The target is a Pseudomonadota protein containing an ATP-binding cassette domain, and the sequence used may represent only one domain of it. The site comprises several β-strands, the loops adjoining them and two helical segments. The binder is a 63-residue minibinder.

Target sequence: MATLEIRSLRKSFGNAEVIKGVDLDVKDREFVVFVGPSGCGKSTLLRMIAGLEEITAGELLIDGARANDVPPDRRGLAMVFQSYALYPHMTVADNMGFALRMAGVSKAERAEKIRAAARTLRLEDLLGRKPGQLSGGQRQRVAIGRAIVREPKAFLFDEPLSNLDAALRVQMRIELGKLQASLGTTSIWSWVT

Starting binder sequence: MIVYRVKAESPEEEELLRLVLREAERIERDFQRNRKYRVEPLAIKRINKKKDKEFYAVRFRIR

Predicted structure:
């Protein structure tokens, strides 16, 4: 059960302060959506939480433990980027299981985890296809699948709907609600107005 | 329906807050179409004090 606590968190790039002292609590089974214009710091804050951007001041706690200096791969979080760079030469199944294979997880265990994630994301019939054979929404679900198979404590979604038309955004919001409820995990979402 | 207690101190803040509230209501509506779960908005919080870098955190619970 993941909690996130953000205490007076700040980020400066040289003289430009982008995150100006943020206090935010995200409890188990809650999710937070960052809403605002492009370029206002939403992605920067997400990257600071993920450990991909240095925290200039303040404190981040994950499950009550200070995480400022914890490397990204040890925070137990998974981030889905706006630009989901899928491997175009790999199938959907292989894309989803790539990190597990690099970590030495057995083929049988990878297949089981991939199948479970695919069921949640409605990708079962697409597992043998490559990214070029998918719609934008389907590719986005594959990118989410790469995060799900790792079973993180919490998810960070960086503008997951920004590249979709209005009708597809509505449908994907419905599916993301199902996903959030099904996973029962903490998440933070970034949203452009 | 979301009820919030965030005060706008300028026309620019008021417009941004209005857009954020509309988006929050849209998120609640779209997520709630899944009848197996209840989506409850809890709070809105302003992030960053300078107006040109301002955004909002909208917190929800799924039950």

All structures and binding effects described here are computed, and however plausible, none has been measured. In the starting model, the binder's second strand pairs through backbone hydrogen bonds with target F31, V33 and V35. Its helix lies against target V35, R173 and W191, while its first strand and the following loop run beside target V18 to D23. Each trial mutates the parent, meaning the best design so far, and is compared with it.

Trial 1 makes I27F in the binder's helix and gives a predicted loss. The isoleucine rests on target V33 and W191, whereas the phenylalanine keeps W191 and exchanges V33 for target F31 and R173. Binder E23, one turn away, loses its contacts with target V35 and W191, including a hydrogen bond to the latter. The larger ring may disturb its neighbour more than the new contacts repay.

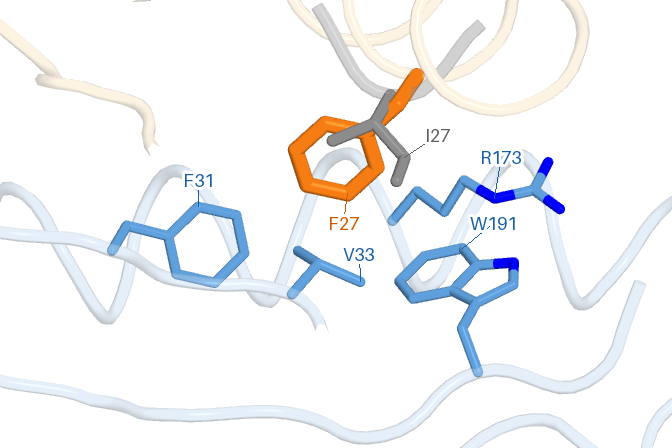
Binder I27F with target F31, V33, R173 and W191, showing the old side chain in gray, the new one in orange and target residues in blue. Here and below, any dashes link polar atoms that lie close in one sampled model; the discussion ignores those that don't recur across predictions.

Trial 2, Y56F in the second strand, scores above the parent. Both residues form a backbone hydrogen bond with target V35, and binder N48 gains a contact with target I19. The mutation removes only a hydroxyl, and the contacts do not clearly explain why that helps. Y56F is carried forward.

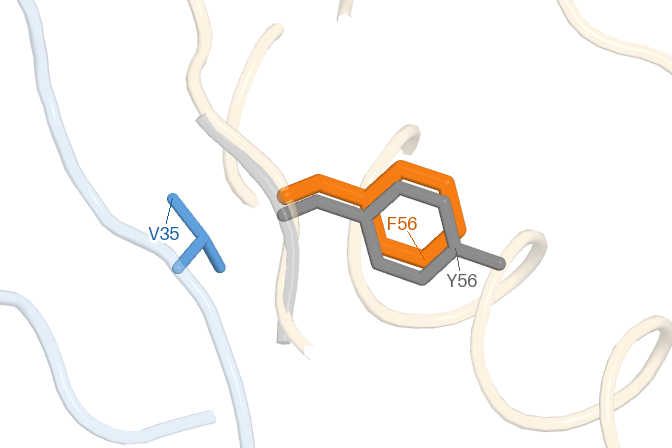
Binder Y56F beside target V35.

In trial 3, R33Y+F56M, predicted binding is much weaker. Helix position 33 still touches target I174, and position 56 keeps its backbone bond to target V35. Binder L19 gains target T193, but binder L16, I27 and F31 lose contact with target P37, W191 and L176, respectively. This suggests a less well seated helix, although neither mutation can be blamed individually.

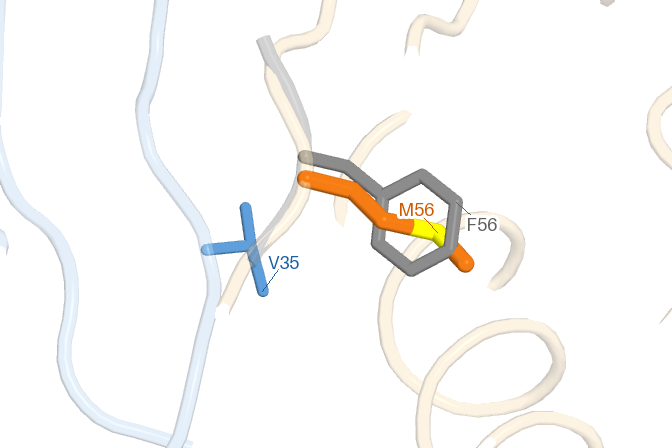
Binder F56M beside target V35.

Trial 4 combines I27F+F60Y and yields a better predicted binder. Binder F27 again meets target F31, R173 and W191, while Y60, in the second strand, preserves the backbone bond to target F31 and the packing against target F31 and V33. Binder F31 gains target I174 and K178. Binder D30 gives up its salt bridge with target R173 and touches target V170, and binder E23 loses its hydrogen bond to target W191.

Since I27F alone is a predicted loss in the starting design, the gain could come from F60Y, from the pair together, or from a different effect of I27F once F56 is present. Both mutations are kept, and the parent now carries I27F+Y56F+F60Y.

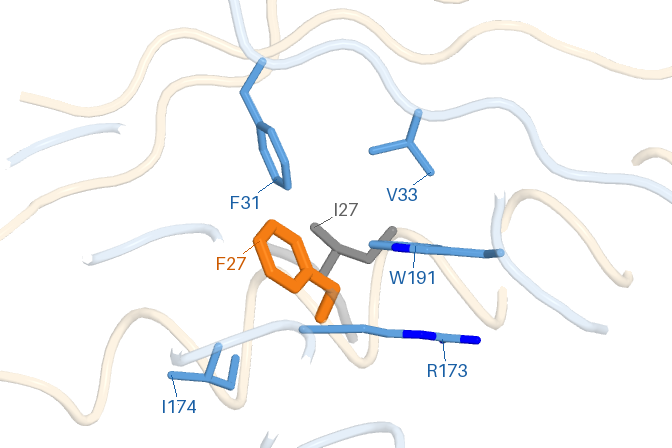
Binder I27F among target F31, V33, R173, I174 and W191.

With K50G in trial 5, computed binding goes down sharply. Binder K50, in the loop between the first and second strands, lies against target K20 despite their shared positive charge, and glycine hardly reaches that residue. Any relief from repulsion seems to be outweighed by the lost side-chain packing or by the flexibility that glycine adds to the loop.

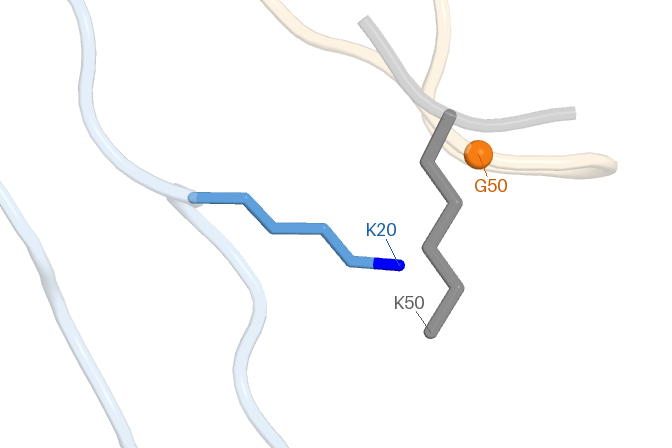
Binder K50G next to target K20.

Trial 6, I62M, leaves predicted binding essentially unchanged. At this end of the second strand, either side chain contacts target F31, G177 and A181, and binder D30 adds a contact with target I174. The patch appears to accept a flexible hydrophobic residue as readily as a branched one. The parent retains I62.

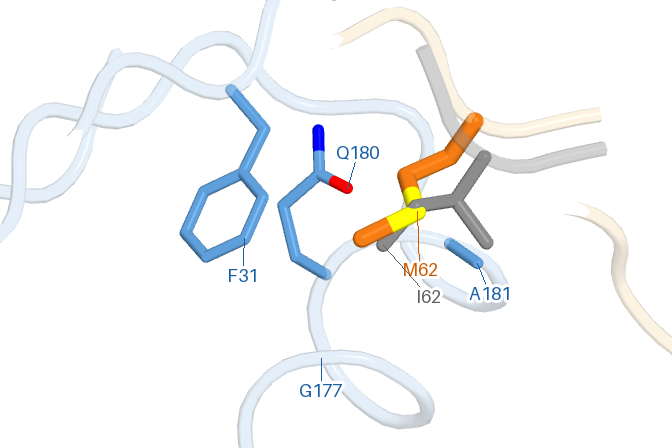
Binder I62M with target F31, G177, Q180 and A181.

Trial 7 introduces Y60D, a large predicted loss. The parent's tyrosine covers target F31 and V33 from within the paired strand, but the variant cannot be placed on the target with confidence. Aspartate removes the ring, would bring a charge to a nonpolar surface and is a poor strand former, any of which could contribute.

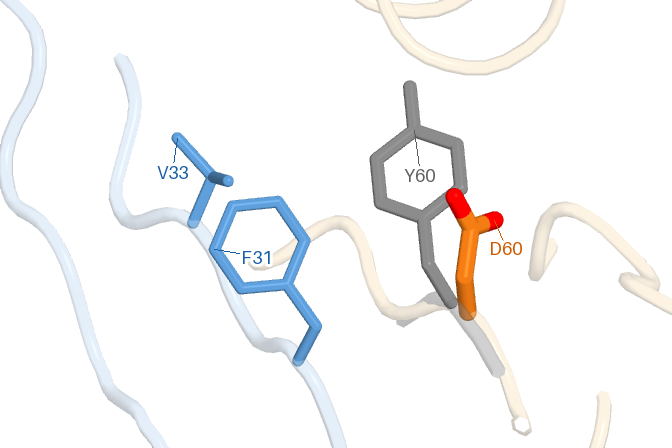
Binder Y60D with target F31 and V33.

In trial 8, I47A+R61K scores about level with the parent. Shortening first-strand I47 reduces its packing against target V22 to a glancing contact, and second-strand position 61 only grazes the region around target D28 with either basic residue. Binder K49 gains hydrogen bonds to the backbone of target K20 and G21, while binder K53 loses its contact with K20. These changes may offset one another, and neither mutation is kept.

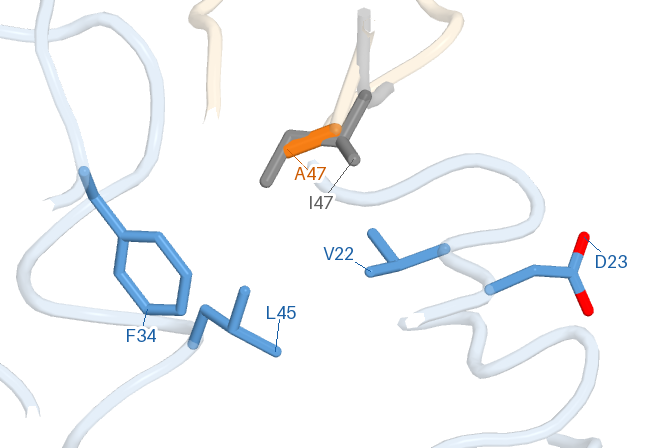
Binder I47A with target V22, D23, F34 and L45.

Trial 9, L16V+A24G, produces a far poorer predicted binder. In the parent's helix, L16 rests on target P37 and A24 lies just within reach of target W191. The variant has no reliable bound model, so its contacts are unknown. Both replacements are smaller and less favorable to a helix, which suggests weaker packing or a less stable helix without separating their effects.

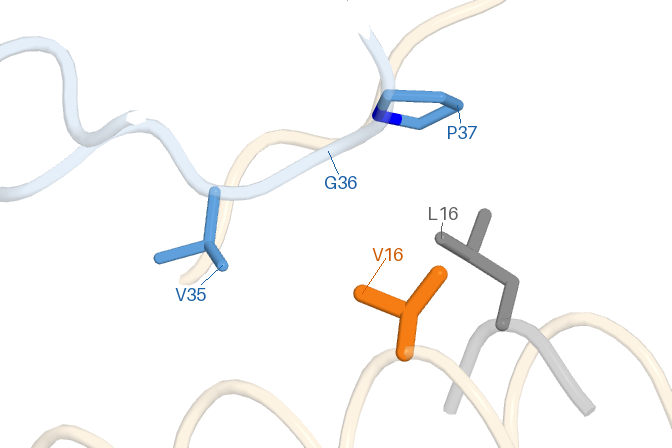
Binder L16V, with the variant superimposed on the parent's pose, near target V35, G36 and P37.

Trial 10 places F55R+Y60M in the second strand and scores far below the parent. Binder F55 sits in a pocket formed by target F34, C40, G41, K42 and L45. Arginine instead hydrogen-bonds to the backbone of target V18 and C40 and lies against I19 and C40. Binder M60 keeps its contacts with target F31 but loses target V33.

Elsewhere, binder D30 regains its salt bridge with target R173, but binder R26 comes close to that same positive charge. Binder L16 loses target P37, and binder F31 and N34 lose target K178. The new polar bonds apparently do not make up for the lost packing, though the share due to each mutation is unknown.

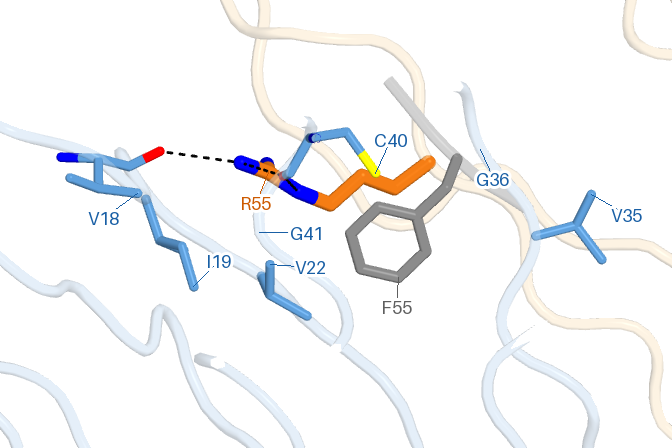
Binder F55R among target V18, I19, V22, V35, G36, C40 and G41.

For F27A+K45R in trial 11, predicted binding is far weaker. In the parent, F27 spans target F31, R173 and W191, and first-strand K45 hydrogen-bonds to the backbone of target D23. The variant's position on the target is uncertain. Removing the ring could leave a gap beneath the helix, but an effect of K45R cannot be excluded.

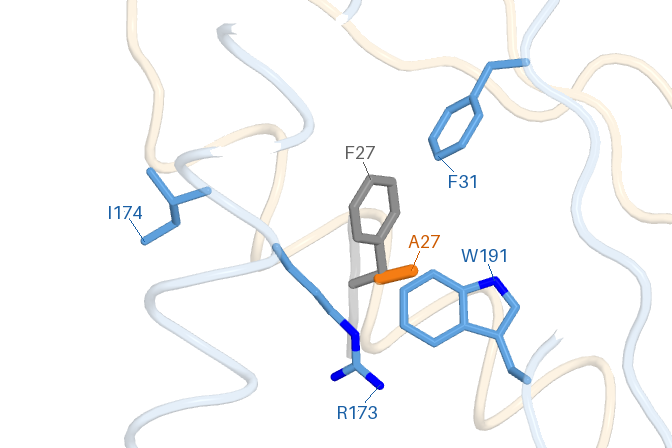
Binder F27A with target F31, R173, I174 and W191.

Trial 12, Y37M+F55L, brings a large predicted loss. Binder Y37 reaches from a loop to target K178, A181 and S182, while F55 occupies the pocket beside target F34. No dependable complex is obtained for the variant. Both replacements remain hydrophobic, so the size or flat shape of one or both rings may be what matters.

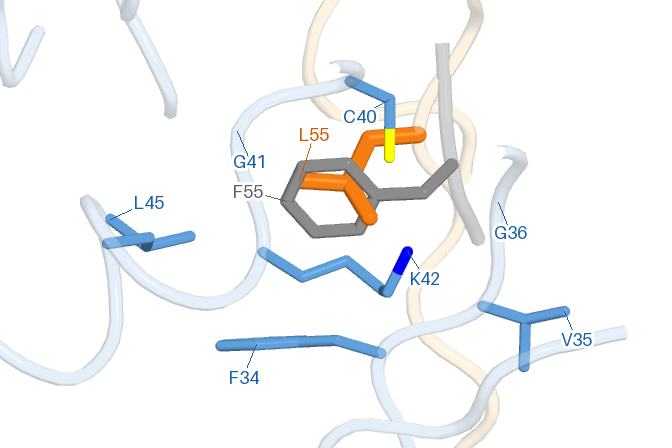
Binder F55L with target F34, V35, G36, C40, G41, K42 and L45.

In trial 13, L42Q sends computed binding steeply down. The first-strand leucine lies against target E30, whereas glutamine makes no consistent contact. Binder Y37 and K53 lose target S182 and K20, respectively, yet other contacts appear, including the salt bridge from binder D30 to target R173. These mixed changes do not account for the size of the loss, and the leucine may also support the binder's own fold.

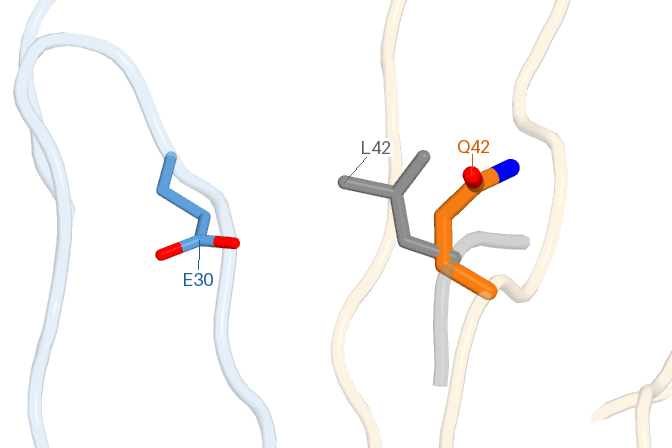
Binder L42Q next to target E30.

Trial 14 tests F55W, which scores far below the parent. Phenylalanine fits between target F34 and the segment from C40 to L45, but the tryptophan variant has no well-defined placement. An aromatic ring is evidently not sufficient here, and the indole may be too large for the pocket.

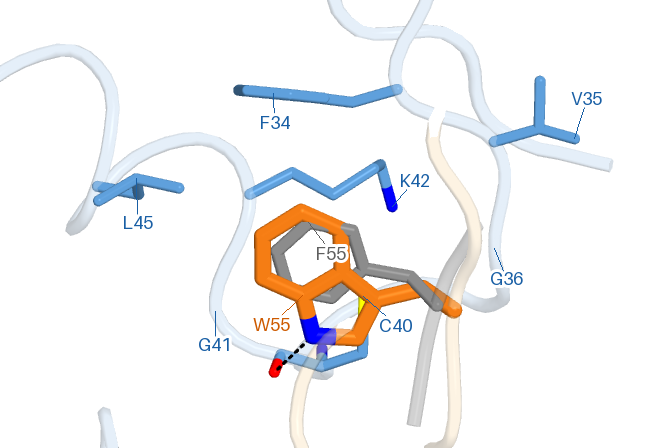
Binder F55W with target F34, V35, G36, C40, G41, K42 and L45.

Trial 15, Y37N+V58Y, is a much poorer predicted binder. In the parent, Y37 lies on the target helix bearing K178, and second-strand V58 pairs with the backbone of target V33. The variant's model is too uncertain to assign contacts. Asparagine may cover too little of the helix, tyrosine may crowd the paired strands, or both.

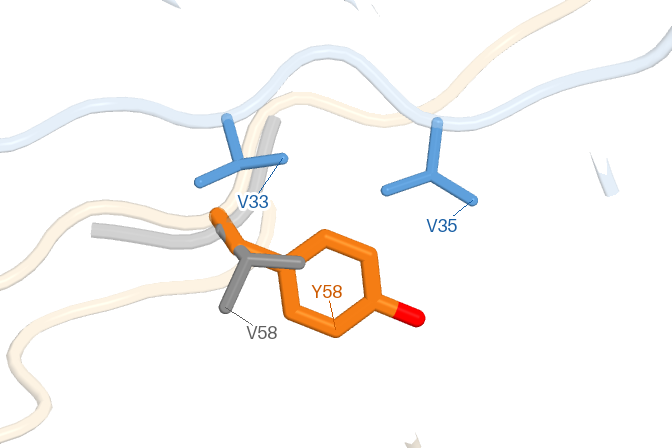
Binder V58Y beside target V33 and V35.

With F55L+F56M in trial 16, predicted binding is much weaker. These adjacent binder residues supply the packing beside target F34 and the backbone bond to target V35, and the variant lacks a trustworthy bound arrangement. Each mutation has already appeared in an unfavorable pair, but this trial does not distinguish their effects.

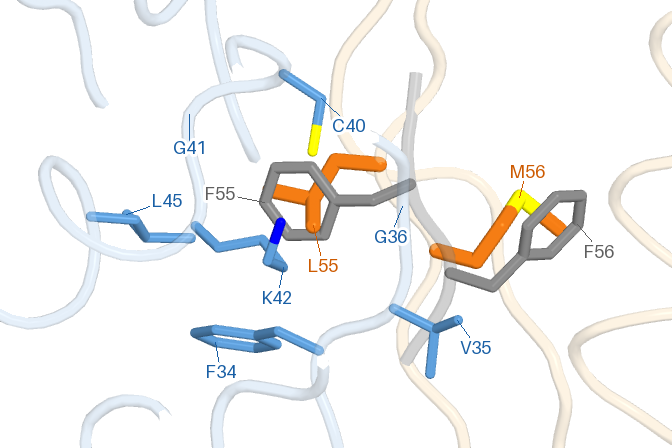
Binder F55L+F56M with target F34, V35, G36, C40, G41, K42 and L45.

Trial 17 makes F55L alone, and computed binding drops sharply. Again the binder cannot be positioned reliably. Leucine presumably fails to fill the space that phenylalanine occupies among target F34, C40, G41, K42 and L45. This mutation could by itself account for trials 12 and 16, which therefore say little about Y37M or F56M.

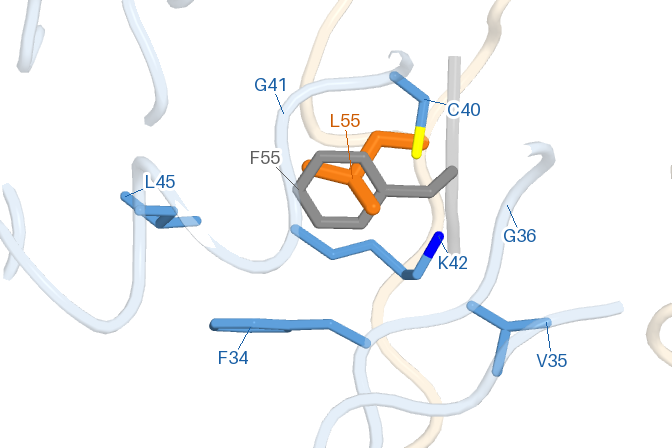
Binder F55L near target F34, V35, G36, C40, G41, K42 and L45.

Trial 18 puts L16F+E23M in the helix and gives a large predicted loss. In the parent, L16 touches target P37, while E23 forms a salt bridge with target R173 and lies against target W191. The variant's binding mode is unresolved. Methionine cannot form that salt bridge and phenylalanine may be too bulky near P37, but neither mutation is tested alone.

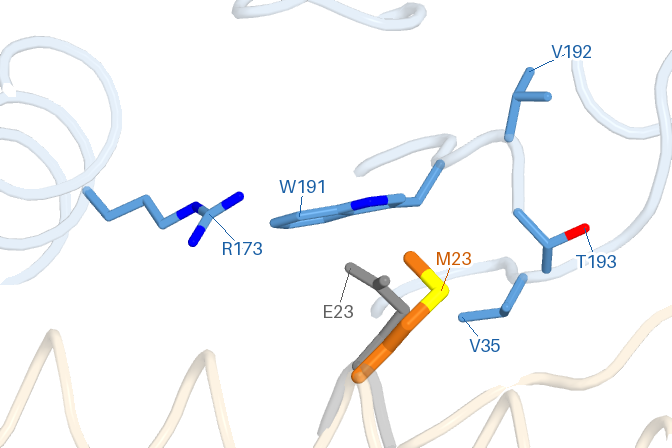
Binder E23M with target V35, R173, W191, V192 and T193.

The best design overall is that of trial 4, carrying I27F+Y56F+F60Y. Its predicted binding is far stronger than that of the starting design, and its interface is modelled with confidence.

Final binder sequence: MIVYRVKAESPEEEELLRLVLREAERFERDFQRNRKYRVEPLAIKRINKKKDKEFFAVRYRIR

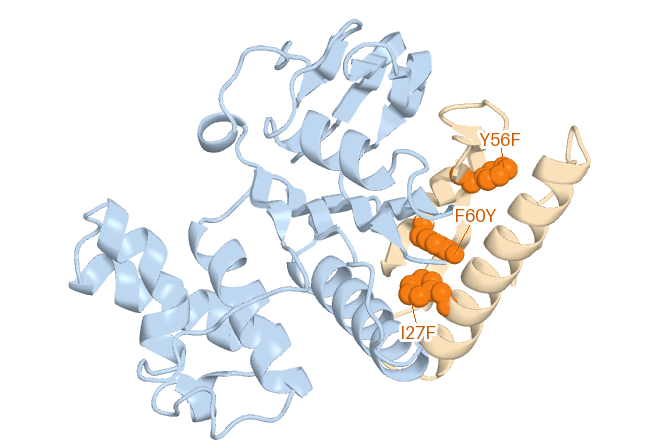
The whole final complex, with the target in pale blue, the binder in pale orange and the side chains that differ from the start as orange spheres.

For this target, the predictions favor a binder strand that pairs with the backbone of target F31, V33 and V35 and carries well-fitted aromatic side chains. The clearest preference is for phenylalanine at binder position 55, in the pocket beside target F34, where both leucine and tryptophan score far lower. Position 60 suits an aromatic ring over target F31 and V33, tyrosine in the best design, and position 56 favors phenylalanine over tyrosine. Position 62 accepts isoleucine or methionine, and I47A+R61K is tolerated as a pair.

On the helical side, the best design sets binder F27 against target F31, R173 and W191, although that ring is favored only in the company of F56 and Y60. It also keeps binder L16 on target P37, binder E23 paired with target R173, and binder F31 and Y37 on the target helix around K178, but their individual contributions are not isolated. Single mutations do support keeping leucine at binder position 42 and lysine at 50, even with a like charge near the lysine. The predictions argue against resizing the ring at 55 and against aspartate at 60, glutamine at 42 or glycine at 50.